A tryptophan on a helix sits in the middle of the site this nanobody covers on its target, a sulfurtransferase from Chloroflexota. The structures and binding outcomes below are all predictions, with no experiments behind them.

Target sequence: MKLTTLGESKTISRIELRQKLDRGDEFKLVLVLDEDAFRLKRIPGSIHIPIPFDPWTDLNELEIDDDIVVYCSGGSCFASKWADMALRASGYKNVRRYAGGIVDWEDAGYSLEREVELQTASAG

Starting nanobody: QVQLVETGGGLVQAGGSLRLSCAASGRSISDYAMAWFRQAPGTEREFVALIARLGFPFYADSVKGRFVISRDNDKNMAYLQMNSLKSEDTAIYYCGAGDEDDDDDSNTIELDFYWGQGTQVTVSS

This is the structural model for those sequences.
Amino acid sequence: MKLTTLGESKTISRIELRQKLDRGDEFKLVLVLDEDAFRLKRIPGSIHIPIPFDPWTDLNELEIDDDIVVYCSGGSCFASKWADMALRASGYKNVRRYAGGIVDWEDAGYSLEREVELQTASAG
Amino acid sequence: QVQLVETGGGLVQAGGSLRLSCAASGRSISDYAMAWFRQAPGTEREFVALIARLGFPFYADSVKGRFVISRDNDKNMAYLQMNSLKSEDTAIYYCGAGDEDDDDDSNTIELDFYWGQGTQVTVSS
């Protein structure tokens, strides 16, 4: 049995996201995973918002009119689908999902920020 | 398989409140989205509320601001707090546990639900 569609996310491509970062566009890049995953590796400039989040207390880094990109590990990552819909239900109108996530970014050879890289040379 | 049993239904006056409980067994609800649907006679089952595995709640427009869905994974329970009840809320309420599908070709969320037996809520005017 399939649920009625709760919402449809809009996506942003890897190329457009790279261009936004290269230009220095003003936008919010949100990694939607737990805190340990955020520290392990993330796209440069990412912020972390807790999961689950409380729209009244946990979205202080976001403004309603912000250009927002949400992402997670990639592939079949449900967290970014849920976060996109929750932000839109909270009134944020300019939300897109980077569906390719960390996996797609890393496969393209683009840089990641890594806490492990600061202490050891081994990367997983 | 997860099994679900709803309790807390009954007769209530318009403007009143009820709290529905959904007790799960066989599997932990921590692996599922939990939902409430309802069905009045002669209608199709209608979405009421859902709380995602990660805790994101969603509501049908008809219940926003009046109903609150919650989950307690430690007790293996989901709840629906229903406030400001209207006669239009009269229905059998079903608890559902939904497997979250890992289909990355879709920009939508689709869930396959296991259902409870339902509990009757009747709102008198």

Numbering is sequential along each chain, not by an antibody scheme. That tryptophan is target Trp82, which the starting binder approaches with both CDR2 and CDR3, while CDR3 also runs along the target's N-terminal segment. Each mutant is compared with the best design so far, called the reference.

## Positions 54 and 113

Leu54Phe with Phe113Tyr, compared with the starting binder, produces much tighter predicted binding. In CDR2, Leu54 touches target Ile51 and Ala79, whereas the phenylalanine lies against Pro52, Phe53 and Trp82, all good partners for an aromatic ring. In CDR3, Tyr113 stays on target Leu3 and adds hydrogen bonds to Thr5 and the Met1 backbone. Either substitution could drive the gain, and both enter the reference.

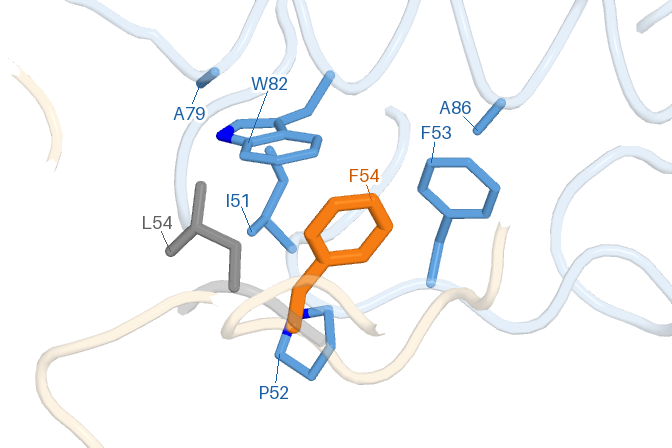
Leu54Phe, with the old side chain gray, the new one orange, and target residues including Pro52, Phe53 and Trp82 blue. Each close-up shows one of several predicted models, with close polar atoms joined by dashes; a bond that most other predictions lack is treated as absent in the text.

## Positions 102 and 111

Built from the new reference, the Asp102Ala/Leu111Ser mutant is predicted to be by far the weaker binder. Binder Asp102 only grazes target Ser76, but Leu111 covers target Trp82 and pairs with the Leu3 backbone. The mutant cannot be placed reliably, so lost hydrophobic cover is only a likely explanation.

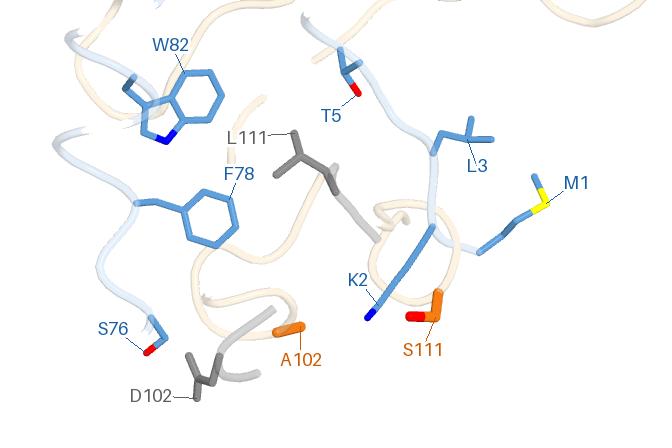
Leu111Ser and Asp102Ala laid onto the reference pose, near target Leu3, Ser76 and Trp82.

## Positions 104 and 111

Grafting Asp104Asn and Leu111Phe onto the reference loosens its modelled grip. Neutralizing binder position 104 trades a salt bridge with target Lys81 for a hydrogen bond to the Gly75 backbone. Binder Phe111 keeps leucine's contacts with target Leu3 and Trp82 and adds Thr5. The cost may lie in the missing charge or the bulkier ring.

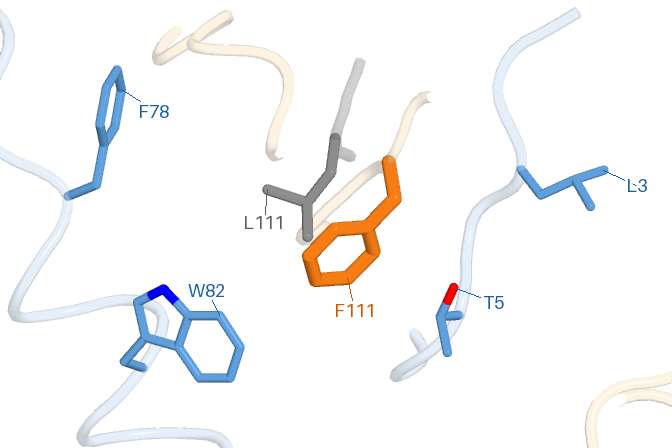
Leu111Phe beside target Leu3, Thr5, Phe78 and Trp82.

## Positions 56 and 100

The Phe56Gln/Glu100Asp mutant's computed affinity falls sharply. In CDR2, Phe56 rests on a nonpolar patch of target Phe53, Pro55, Ala86 and Ala89. Glutamine shifts toward Ile51 and Pro52 and hydrogen-bonds to the Phe53 backbone, leaving Pro55 and Ala89. In CDR3, the shorter Asp100 loses glutamate's hydrogen bond to target Trp82 and its contact with Phe78. Both losses plausibly matter.

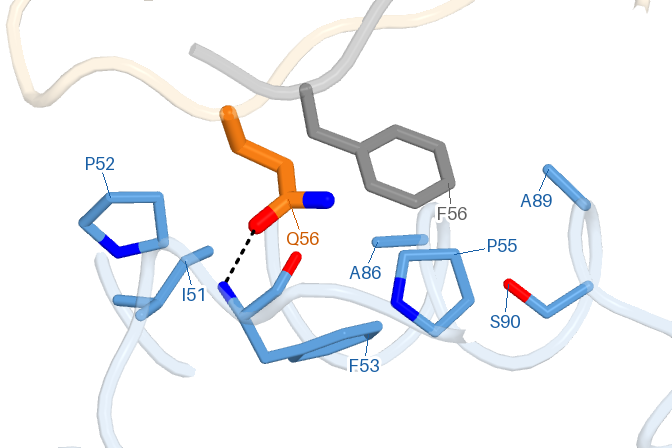
Phe56Gln among target Ile51, Pro52, Phe53, Pro55, Ala86 and Ala89.

## Positions 56 and 107

As a variant of the reference, Phe56Ser/Asn107Trp is expected to be a much weaker binder. Serine is probably too small and polar for the patch under binder Phe56. Tryptophan replaces a compact CDR3 residue that hydrogen-bonds to target Arg97 and the Ser9 backbone. No dependable complex emerges to test either idea.

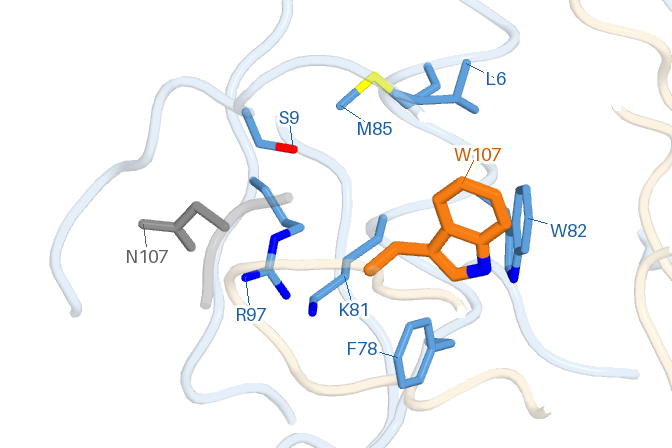
Asn107Trp laid onto the reference pose, near target Ser9, Lys81 and Arg97.

## Positions 50 and 101

Next to the reference, Leu50Glu/Asp101Phe is predicted to bind far worse. Binder Leu50 sits against target Thr5 and Trp82, and binder Asp101 forms a salt bridge with target Lys2. The mutant's placement is uncertain, but it would presumably bury a charge at one position and break a charge pair at the other.

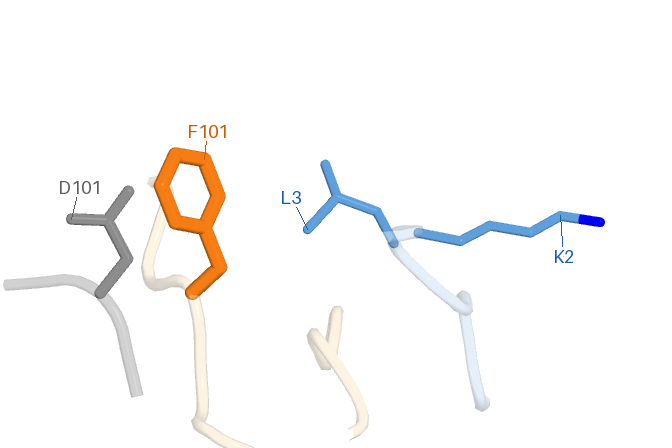
Asp101Phe beside target Lys2 and Leu3.

## Positions 107 and 109

Asn107Glu with Ile109Val produces much looser predicted binding than the reference. Binder Ile109 fits among target Leu6, Lys81 and Trp82, a space valine may underfill. Glutamate might seem a good match for target Arg97, but it lacks asparagine's side-chain hydrogen-bond donor. Without a trustworthy structure, the cause stays open.

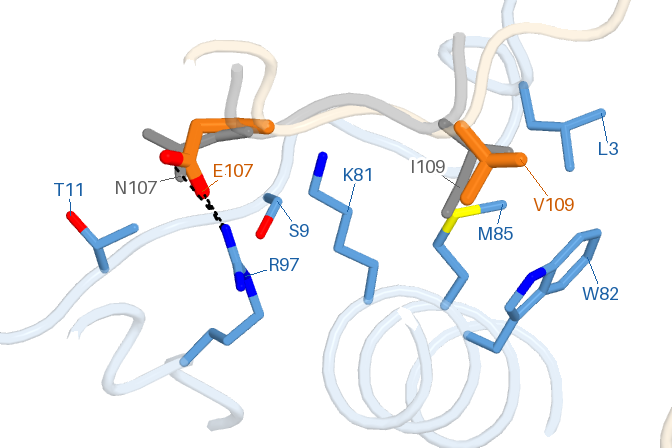
Ile109Val and Asn107Glu with target Ser9, Lys81, Trp82 and Arg97.

## Positions 108 and 113

The Thr108Ile/Tyr113Phe mutant, built from the reference, is computed to be much the weaker binder. Binder Ile108 still touches target Glu8, but the backbone hydrogen bond to Lys81 disappears. Binder Phe113 loses tyrosine's bonds to target Thr5 and Met1, slips off Leu3 and merely brushes the chain's start. This suggests a useful role for the hydroxyl without isolating it.

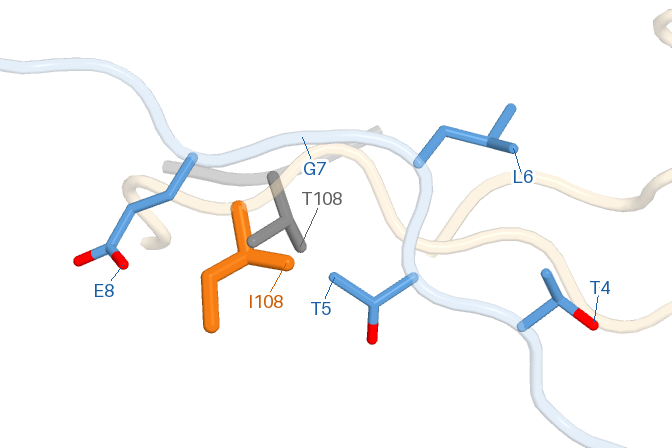
Thr108Ile along target Thr4 through Glu8.

## Positions 50 and 102

Putting Leu50Phe and Asp102Arg into the reference greatly loosens its predicted grip. A ring may crowd the space binder Leu50 fills against target Thr5 and Trp82. Binder Asp102 hardly meets the target, though reversing its charge could disturb CDR3. Both are guesses, since no clear binding mode is found.

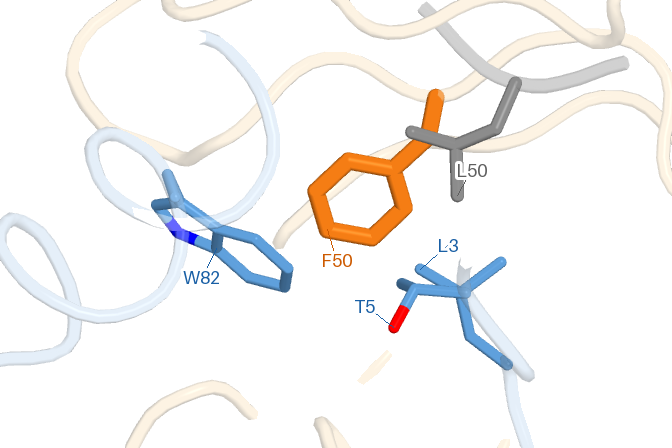
Leu50Phe beside target Leu3, Thr5 and Trp82.

## Positions 109 and 112

The Ile109Phe/Asp112Glu mutant's predicted affinity increases. Binder Phe109 retains isoleucine's contacts with target Leu6, Lys81 and Trp82 and also reaches Phe78 and Met85, apparently filling the space between the helix and the N-terminal segment better. Binder Glu112 stays on target Lys2 and exchanges a hydrogen bond to Met1 for packing against it. The credit cannot be divided, and both join the reference.

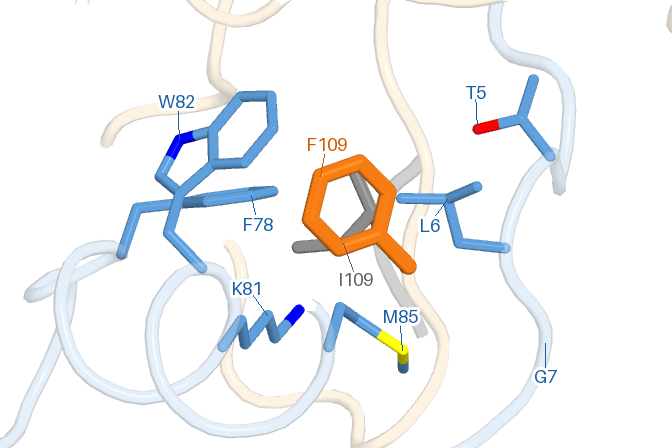
Ile109Phe among target Leu6, Phe78, Lys81, Trp82 and Met85.

## Positions 54 and 103

As a variant of this updated reference, Phe54Val/Asp103Glu is a far weaker binder in the prediction. Binder Asp103 has no stable target contact, so suspicion falls on valine, which may be too short to span target Pro52 and Trp82 as phenylalanine does. The modelled complex is too uncertain to confirm this.

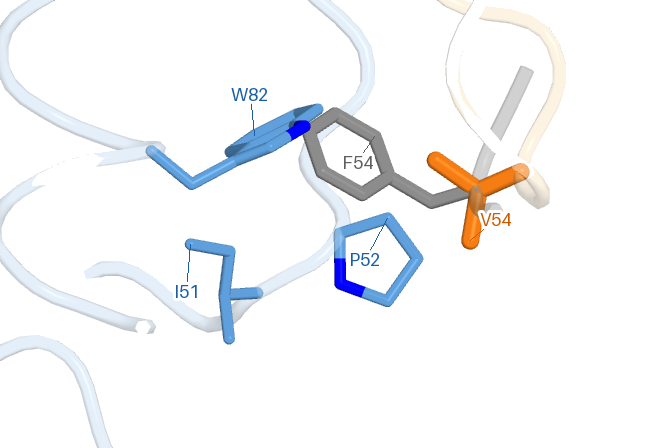
Phe54Val beside target Ile51, Pro52 and Trp82.

## Positions 100 and 112

Next to the reference, Glu100Tyr/Glu112Asp is expected to bind much worse. Aspartate at binder position 112 is tolerated in earlier references, so tyrosine looks the likelier problem: it may not fit where glutamate touches target Phe78 and hydrogen-bonds to Trp82. The new contacts cannot be assigned reliably.

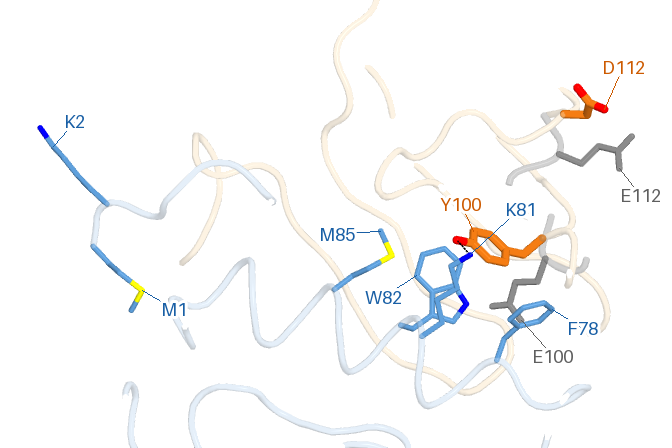
Glu100Tyr and Glu112Asp with target Met1, Lys2, Phe78 and Trp82.

## Positions 58 and 113

Phe58Ile with Tyr113His produces far looser computed binding than the reference. In CDR2, Phe58 spreads across target Leu6, Trp82, Met85, Ala86 and Ala89, a surface isoleucine probably cannot cover. Histidine may also fall short of tyrosine's reach to target Leu3 and Thr5, though the mutant's geometry is unresolved.

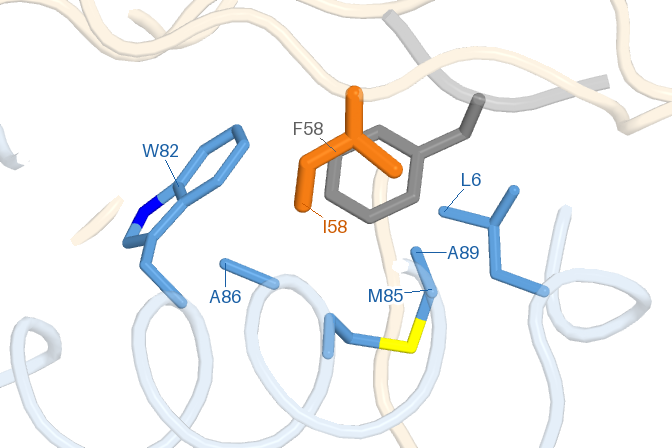
Phe58Ile against target Leu6, Trp82, Met85, Ala86 and Ala89.

## Positions 109 and 111

Made from the reference, Phe109Tyr/Leu111Arg is predicted to be the weaker binder by a wide margin. Tyrosine would push a hydroxyl into binder Phe109's largely nonpolar surroundings, and arginine would put a charge where leucine now meets target Phe78. Either could be costly, but there is no convincing structure to inspect.

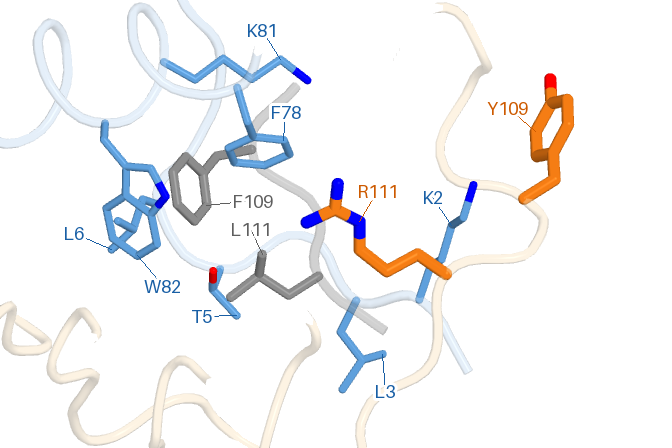
Phe109Tyr and Leu111Arg laid onto the reference pose, near target Leu3, Leu6, Phe78 and Trp82.

## Positions 54 and 104

Grafting Phe54Trp and Asp104Tyr onto the reference improves its modelled grip. The larger binder Trp54 holds target Pro52 and Trp82 and adds Ile51. Binder Tyr104 gives up the salt bridge with target Lys81 and lies against Gly75, so that bridge appears dispensable here. Extra aromatic surface at either position may explain the gain, and both substitutions are kept.

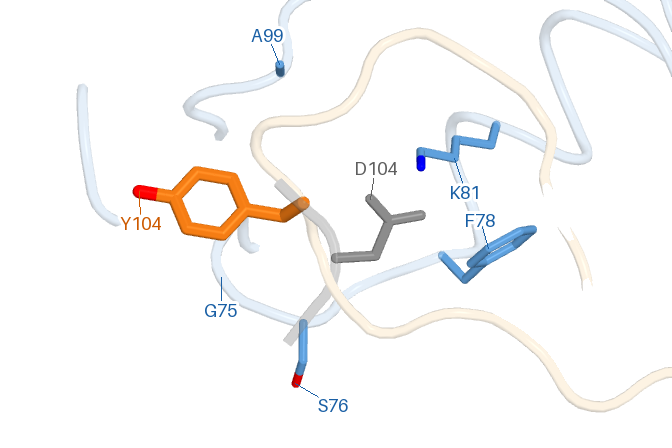
Asp104Tyr near target Gly75, Ser76, Phe78 and Lys81.

## Positions 58 and 107

The Phe58Ile/Asn107Lys mutant's predicted affinity drops steeply from that new reference. The binder again loses its broad ring against the target helix, while lysine could be repelled by target Arg97, asparagine's hydrogen-bond partner. No credible placement results. The repeat casts suspicion on Phe58Ile, although it is never tested alone.

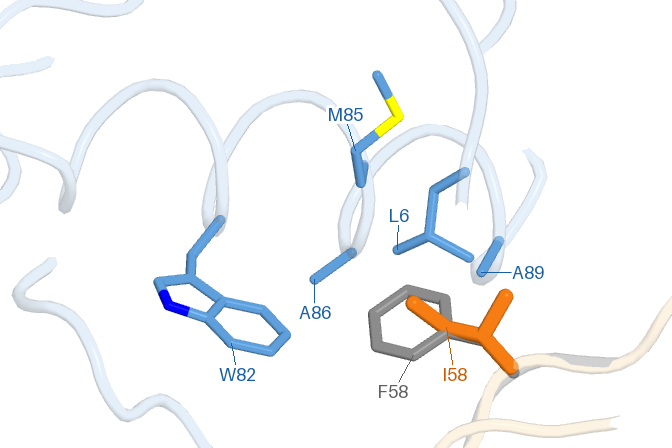
Phe58Ile laid onto the reference pose, with target Leu6, Trp82, Met85, Ala86 and Ala89.

## Positions 101 and 109

As a variant of the reference, Asp101Gly/Phe109Asn is computed to be a much weaker binder. Glycine cannot form the salt bridge with target Lys2, and asparagine seems a poor replacement for a ring nestled among target Leu6, Phe78, Trp82 and Met85. This reasoning rests on the old contacts, as the new ones are uncertain.

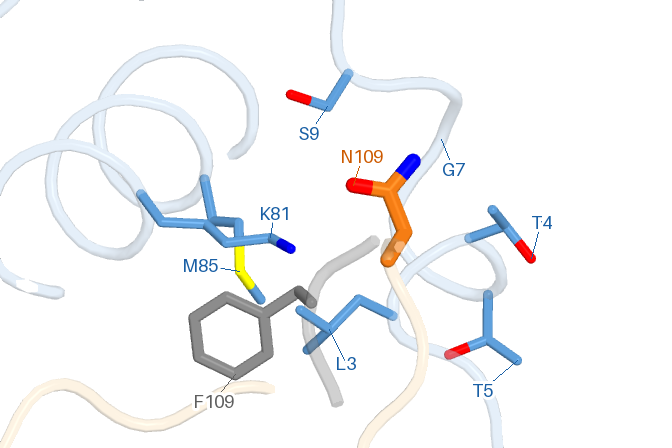
Phe109Asn near target Thr5, Gly7, Lys81 and Met85.

## What the predictions favor

The best design carries Leu54Trp, Asp104Tyr, Ile109Phe, Asp112Glu and Phe113Tyr, and is predicted to bind far better than the start.

Final nanobody: QVQLVETGGGLVQAGGSLRLSCAASGRSISDYAMAWFRQAPGTEREFVALIARWGFPFYADSVKGRFVISRDNDKNMAYLQMNSLKSEDTAIYYCGAGDEDDDYDSNTFELEYYWGQGTQVTVSS

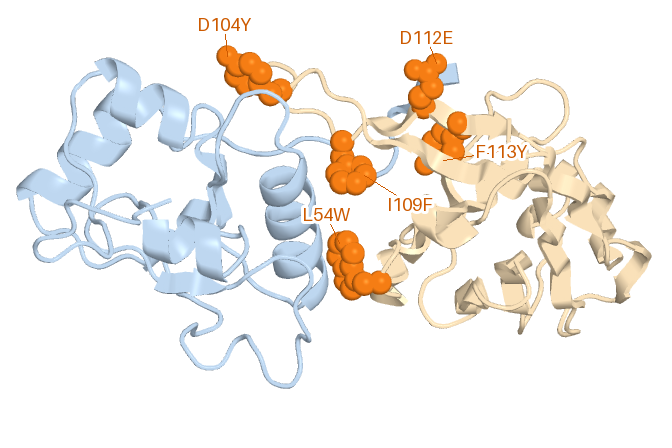
The whole final complex, with the target pale blue, the binder pale orange, and side chains that differ from the start as orange spheres.

Because substitutions always come in pairs here, preferences at single positions are inferences. The predictions favor hydrophobic cover around target Trp82 and its helix: a large aromatic at binder position 54, phenylalanines at 56, 58 and 109, and leucines at 50 and 111.

They also favor a CDR3 that pairs its backbone with the target's N-terminal segment and supplies well-placed polar groups. Binder Glu100 bonds to target Trp82, binder Asp101 to target Lys2, binder Asn107 to target Arg97, and binder Tyr113 to target Thr5. Binder Thr108 is worth retaining, while Tyr104 and Glu112 are compatible with gains but unproven alone.

In the binder, the predictions argue against shrinking the interface aromatics or making the phenylalanines polar, even by a hydroxyl at 109. They also discourage adding bulk or polarity at the two leucines, and changing the length or charge of the polar anchors at 100, 101 and 107.